# Reading a minibinder interface on a Shewanella activating protein

The surface this binder covers is a patch of loops, strand segments and a little helix, where oily side chains lie beside exposed backbone. It belongs to the anaerobic ribonucleoside-triphosphate reductase activating protein from Shewanella. All structures here are computed, and each outcome is a judgment of a modelled interface, with nothing measured.

Target sequence: MFNSLTPQIALQEVPGEVSLLFSITGCDVGCKGCHSVELWDANYGEPLTQDRYLAYLEQYLDFVSCIVFFGGEWQPGSLIPCLALARSMNFKTCLYTGRERVAAEIVAHLDYLKTGEFKQQLGGLASPGSNQKFYDLNRKQIINYKFIRE

Starting binder, 70 residues: GRNRRRRAAAILEAVLERFGDGLSPELRRELLEHADEHLSEDEARTAARFMLRMGAEQARRFIRIILYNQ

The predicted pose of the binder on its target:
């Protein structure tokens, strides 16, 4: 079981979805230039117990279409049940990770996936030169182009 | 420029007409200002799609979620 910050709503993290974002603490990636270094402390935030997680999902059931995890892939035993529960309640699911690869057992529970650490010289998802990739897994497409503002 | 940002607000303004008196003028204004300043056209369309399936009470709550992250 991992800790998380209070979840937040975003329209920008997954194109076409209204998302509920859980930032998971205890990240072991250690990317250079990371601005969220406090999330490396596994004790930061509050335990994301099954009861708390379900309560959040129920609270936002009619207002959110996608559940996004920022991190958590280093604890698949905690992450996978959360993704599976969300999908059973008809939410789409998304993982944001700094890793280039994610275990197939996690990917099986995802509708969207963002890979790649932030590298300032390459820019984020909206940058044409970015190392980060945003996948629509159901359509088997990289959809970074949807992050470019018109 | 400025006209492009107004497209997001125009999308939401059209949807807000569905709710009539169910949404206060103040809440409408706050959402439209938020959209003009912070939402892309695609994000406004996403929000509009949700609101088309809501009654006024649900829409009020949804707008507060967008505006105040609550």

At the start, the binder's third helix lies along target L11, Q12 and G16 to V18 and reaches F63 to S65. Its fourth helix meets target I9, L11, V18, Y60 and F63. Each variant is made from the best design so far and compared with it.

## Variant 1

What happens with E to A at position 43 and I to W at position 66 of the binder?

Prediction: The modelled interface deteriorates. A43, in the third helix, still meets target L11 and Q12, as the glutamate does. W66, in the fourth, keeps the contact with target L11 and reaches I9. A few contacts form elsewhere, but binder N69 loses its hydrogen bond to the I9 backbone. The bulky ring may disturb this edge, though either change could be responsible. Neither is kept.

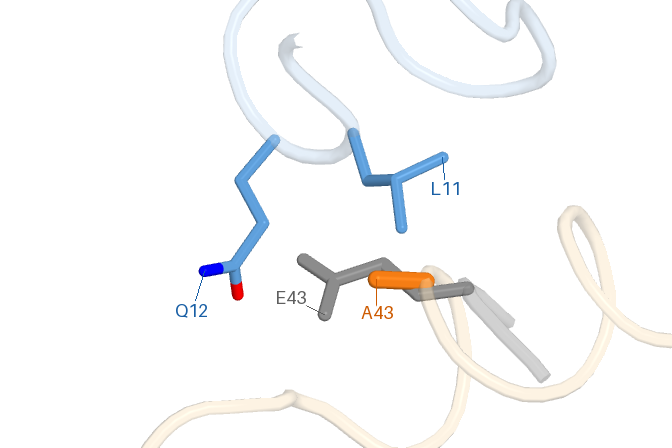
E to A at position 43 beside target L11 and Q12, with the old side chain gray, the new one orange and target residues blue. Here and below, any dashes link polar atoms that lie close in one sampled model; the text follows the consensus of the predictions, so the two can differ.

## Variant 2

How does E to Q at position 43 fare on its own?

Prediction: This is a poorer predicted binder. Glutamine has nearly the shape of glutamate and rests against the same target residues, L11 and Q12, so the contacts do not explain the decline. The missing negative charge is a plausible cause. E43 stays.

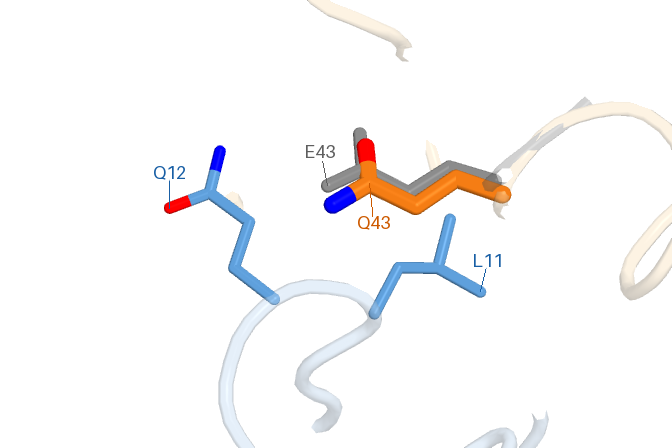
E to Q at position 43, with target L11 and Q12.

## Variant 3

What follows from L to K at position 39 together with E to N at position 43?

Prediction: Predicted affinity decreases sharply, and the binder can no longer be placed reliably. L39, in the loop before the third helix, normally offers an oily surface to target L11, which charged lysine would suit less well. Asparagine also shortens and neutralizes the side chain beside target L11 and Q12. The two effects cannot be separated, and both changes are dropped.

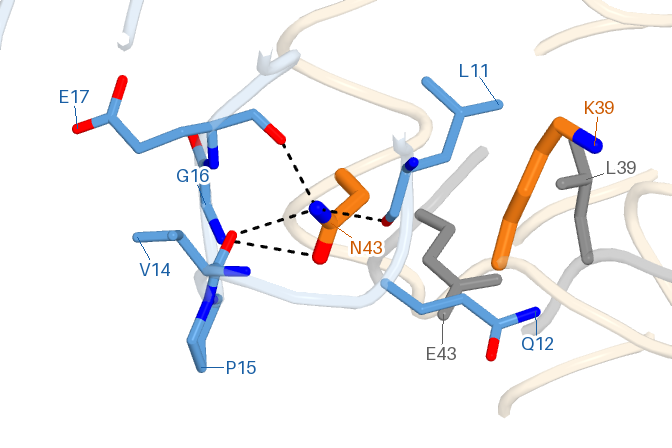
L to K at position 39 and E to N at position 43, near target L11, Q12 and V14 to E17.

## Variant 4

In the fourth helix, what comes of R to K at position 61 and F to Q at position 62?

Prediction: The variant scores far below the starting design, and its position on the target is uncertain. Both original residues lie against target F63, and F62 also covers V18. Lysine preserves the charge at 61, whereas glutamine replaces an aromatic ring with a polar amide. That makes position 62 the likelier culprit, although this pair cannot prove it. Both are discarded.

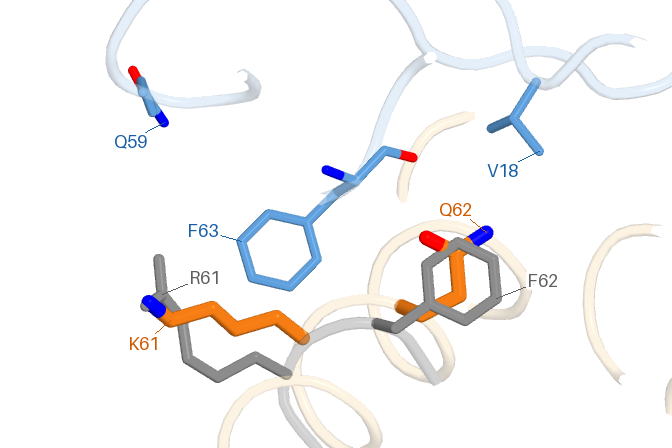
R to K at position 61 and F to Q at position 62, laid onto the earlier design's pose by target V18, Q59 and F63.

## Variant 5

What is the effect of R to K at position 49 and F to Y at position 50, both in the third helix?

Prediction: The modelled interface deteriorates severely, leaving no dependable binding arrangement. Binder R49 normally hydrogen-bonds to the backbone of target G16, and F50 nestles among V18, F63, V64 and S65. Lysine may lack the reach for that bond, or tyrosine's hydroxyl may fit poorly in a largely oily site. R49 and F50 remain.

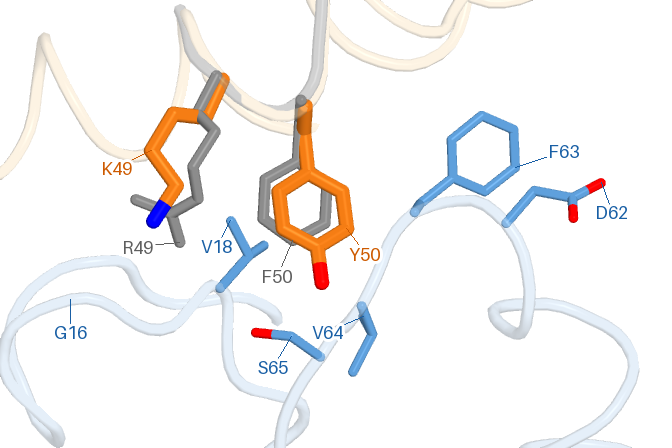
R to K at position 49 and F to Y at position 50, with target G16, V18 and D62 to S65.

## Variant 6

How does the binder respond to R to Y at position 49 alone?

Prediction: There is a large decrease in predicted affinity. Tyrosine makes no lasting target contact, and the hydrogen bond to G16 disappears. Farther away, binder I65 loses target Y60, while N69 loses Q8 and its bond to the I9 backbone. Arginine's long, hydrogen-donating side chain may therefore help seat the whole binder. It is retained.

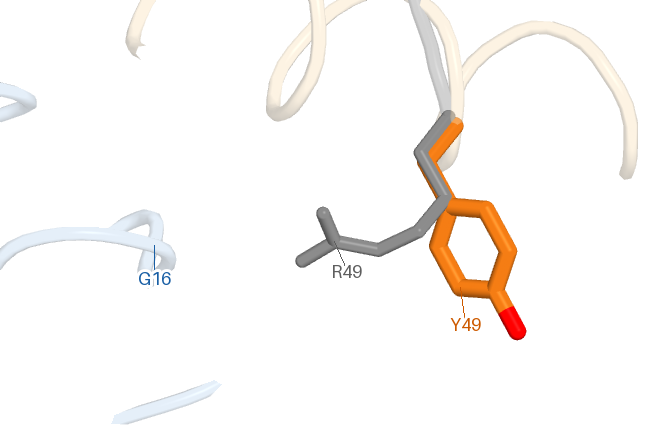
R to Y at position 49, with target G16.

## Variant 7

What does A to V at position 47, in the third helix, do?

Prediction: The modelled interface improves. Alanine has no consistent contact with the target, but valine's extra methyl groups reach L11. Binder L39 gives up its own contact with L11 at the same time. Covering this leucine from the helix may be more effective than covering it from a loop. V47 is carried forward.

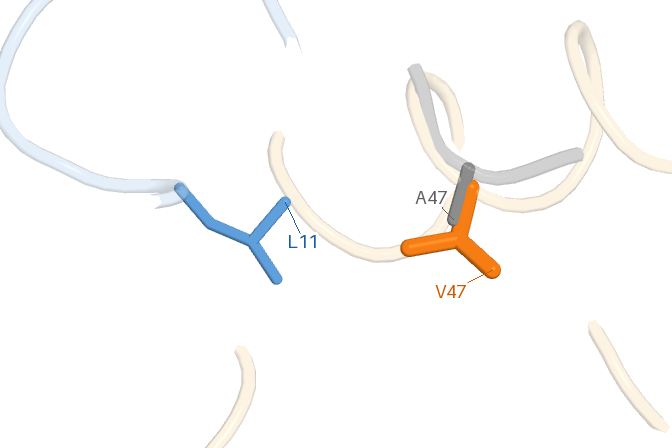
A to V at position 47, with target L11.

## Variant 8

With V47 in place, how do E to Q at position 43 and F to H at position 50 fare?

Prediction: The pair scores below the best design so far. Q43 rests on target L11, where E43 only grazes L11 and Q12. H50 holds on to target V18 but loses F63, V64 and S65, suggesting that a smaller, more polar ring fills this site poorly. Binder R49 also loses its bond to G16, and R4 its contacts with target E150. Since Q43 is unfavorable alone in variant 2, histidine cannot take all the blame. Neither change is adopted.

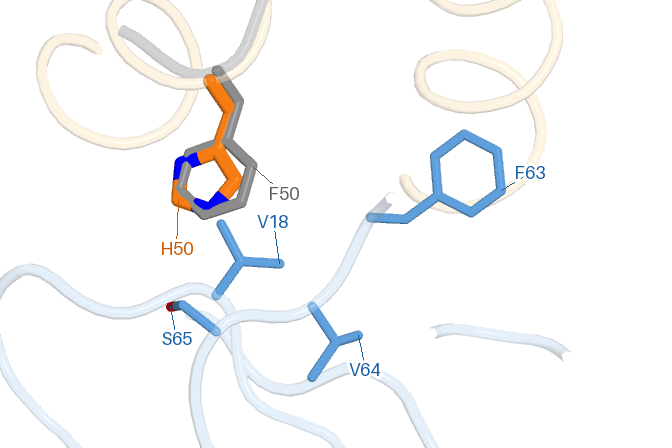
F to H at position 50, with target V18, F63, V64 and S65.

## Variant 9

What results from I to F at position 65, in the fourth helix?

Prediction: This is a much poorer predicted binder. Phenylalanine keeps isoleucine's contacts with target I9, Y60 and F63 and extends to V64, while binder F50 loses V64. The larger ring may crowd its neighbor, so reaching more of the target need not mean fitting it better. The change is dropped.

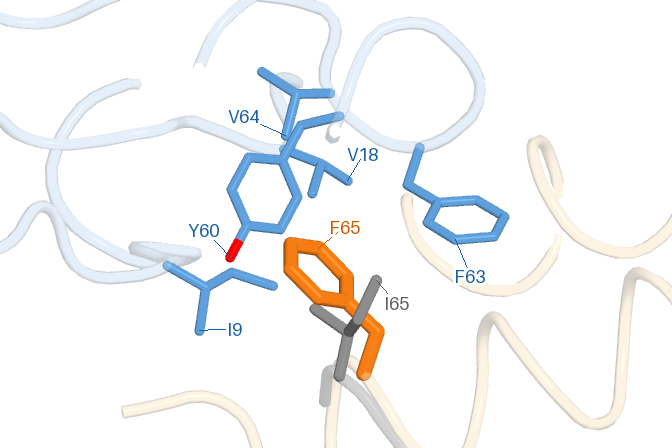
I to F at position 65, with target I9, V18, Y60, F63 and V64.

## Variant 10

How does F to H at position 62 affect the design?

Prediction: Predicted affinity decreases steeply, and the model finds no convincing placement. This single change isolates the residue covering target V18 and F63. Histidine is still a flat ring, but its polar nitrogens and smaller surface probably suit these hydrophobic partners poorly. F62 stays.

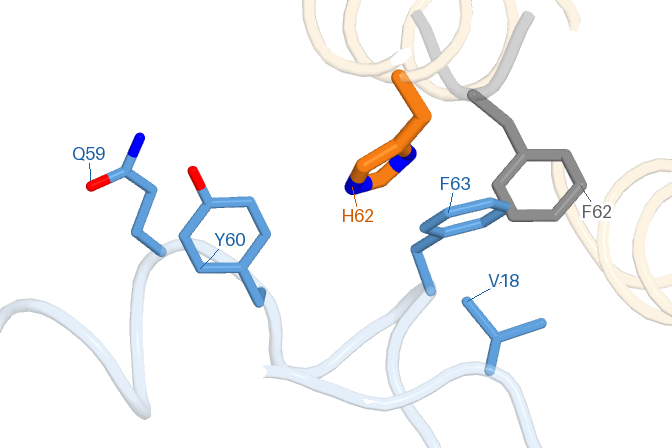
F to H at position 62, with target V18, Q59, Y60 and F63.

## Variant 11

What about R to H at position 4, in the first helix?

Prediction: The variant scores about level with the best design so far. In that design, R4 touches target E150 and hydrogen-bonds to its backbone, while histidine has no regular target partner. E150 ends the target chain as modelled and may be too mobile to provide much grip. R4 is left in place.

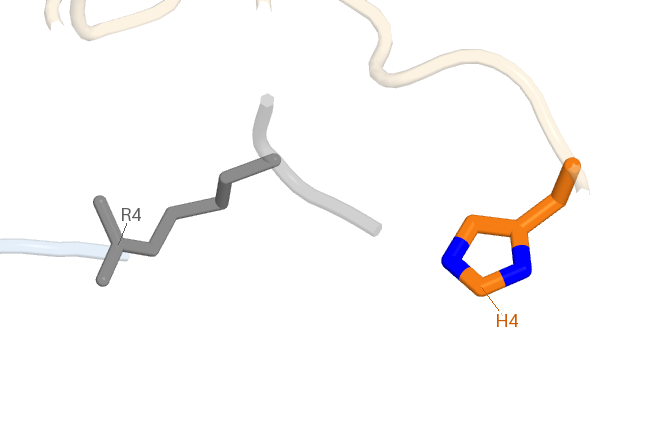
R to H at position 4, with the old binder laid onto the new pose and no target residue near enough to draw.

## Variant 12

What happens with V to A at position 15, also in the first helix?

Prediction: The modelled interface is essentially unchanged. Neither valine nor alanine makes sustained contact with the target, so trimming this side chain presumably removes nothing the interface uses. The design keeps V15.

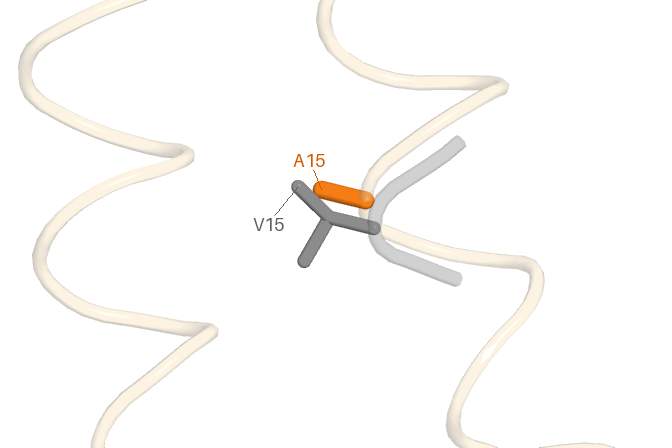
V to A at position 15, with no target residue near enough to draw.

## Variant 13

What comes of Q to N at position 58 and I to L at position 65, both in the fourth helix?

Prediction: Predicted affinity increases. Q58 only brushes target D62 and F63, whereas the shorter N58 settles against F63. L65 keeps target Y60 and F63 but lets go of I9. Leucine offers the same oily bulk with different branching and generally favors a helix more than isoleucine does. Either change, or both, could supply the gain, and they are carried forward together with V47.

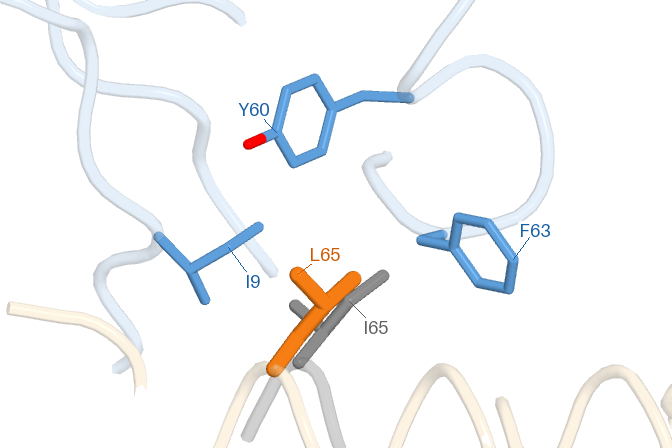
I to L at position 65, with target I9, Y60 and F63.

## Variant 14

On this new background, what is the effect of E to G at position 43?

Prediction: The variant scores below the best design so far. Here E43 lies against target Q12 and forms a salt bridge with R149, and glycine loses both. Binder H38 and S40 gain backbone hydrogen bonds to Q12, and L39 regains L11, evidently without making up the difference. Lost charge could explain this and variant 2 alike, though the salt bridge is absent from the starting model. Glycine may also loosen the helix. E43 is kept.

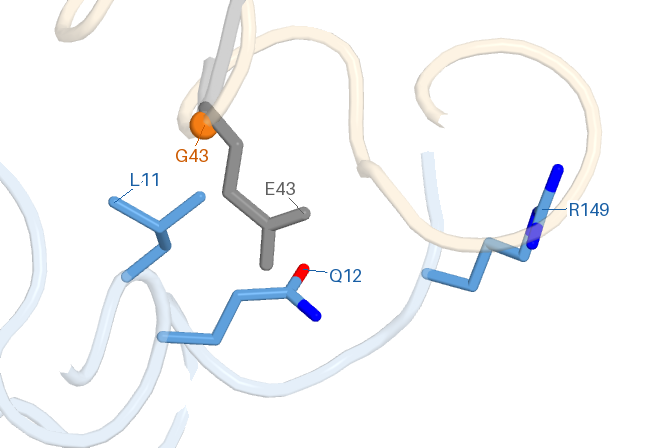
E to G at position 43, with target L11, Q12 and R149.

## Variant 15

How do L to Q at position 65 and I to L at position 66 turn out?

Prediction: The modelled interface deteriorates greatly. Q65 touches target I9 and Y60 and even hydrogen-bonds to Y60, but it loses F63. L66 sits more firmly on target L11 than I66 does, while binder T46 loses G16. A polar amide may be a poor exchange for hydrophobic cover on F63, although the change at 66 could contribute. Both are set aside.

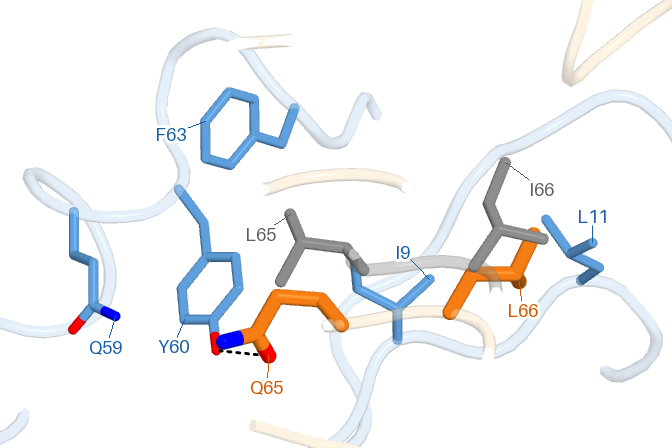
L to Q at position 65 and I to L at position 66, with target I9, L11, Q59, Y60 and F63.

## Variant 16

What follows from F to I at position 62?

Prediction: The result is a far poorer predicted binder, with no trustworthy position on the target. Isoleucine is hydrophobic, but it lacks the broad, flat face that phenylalanine presents to target V18 and F63. Taken with the histidine variant, this suggests that the site needs both a nonpolar surface and the ring's size and shape. F62 remains.

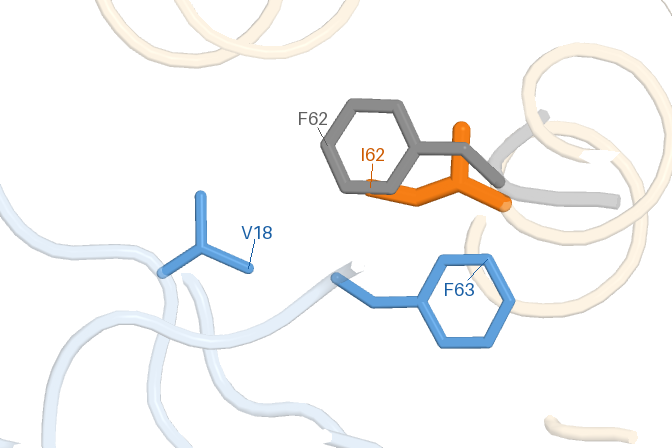
F to I at position 62, with target V18 and F63.

## Variant 17

What does R to M at position 4 do?

Prediction: Predicted affinity stays about the same. In the best design so far, R4 has no persistent target contact, and methionine only skims target E150. As with histidine, this position appears to matter little. The change is not taken up.

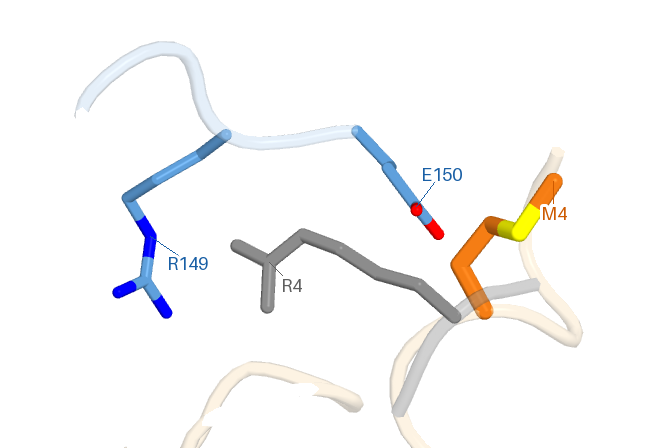
R to M at position 4, with target R149 and E150.

## The resulting design

The best design overall is variant 13, which carries A to V at position 47, Q to N at position 58 and I to L at position 65. It scores above the starting binder, and its interface is predicted with confidence.

Its sequence: GRNRRRRAAAILEAVLERFGDGLSPELRRELLEHADEHLSEDEARTVARFMLRMGAENARRFIRLILYNQ

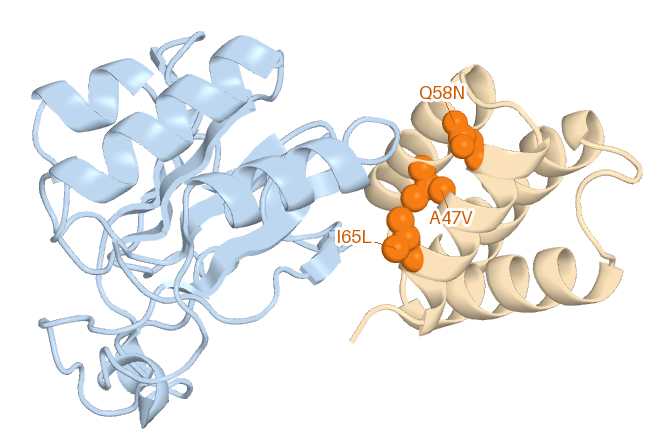
The whole final complex, with the target pale blue, the binder pale orange and the side chains that differ from the start as orange spheres.

## What this target wants

The predictions favor a closely fitted hydrophobic core around target F63 and V18. Binder F50 and F62 cover both, with M54, N58, R61 and L65 completing the surround of F63. Phenylalanine is the only residue that works among those tried at 62. It also looks preferable at 50, though that position is only changed alongside others. Position 65, against target Y60 and F63, appears to suit a medium-sized aliphatic side chain, and valine at 47 usefully covers target L11.

Beside this core, the models favor arginine at 49 for its hydrogen bond to the target G16 backbone, and glutamate at 43, within reach of target Q12 and R149. Positions 4 and 15 tolerate the changes tried.

The predictions argue against a polar or branched aliphatic replacement at 62, an aromatic ring at 65, tyrosine at 49 and loss of the charge at 43. Polar replacements at 50 and 65 also look risky, on the evidence of paired changes. On this surface, an added contact seems to help only when the core keeps its fit.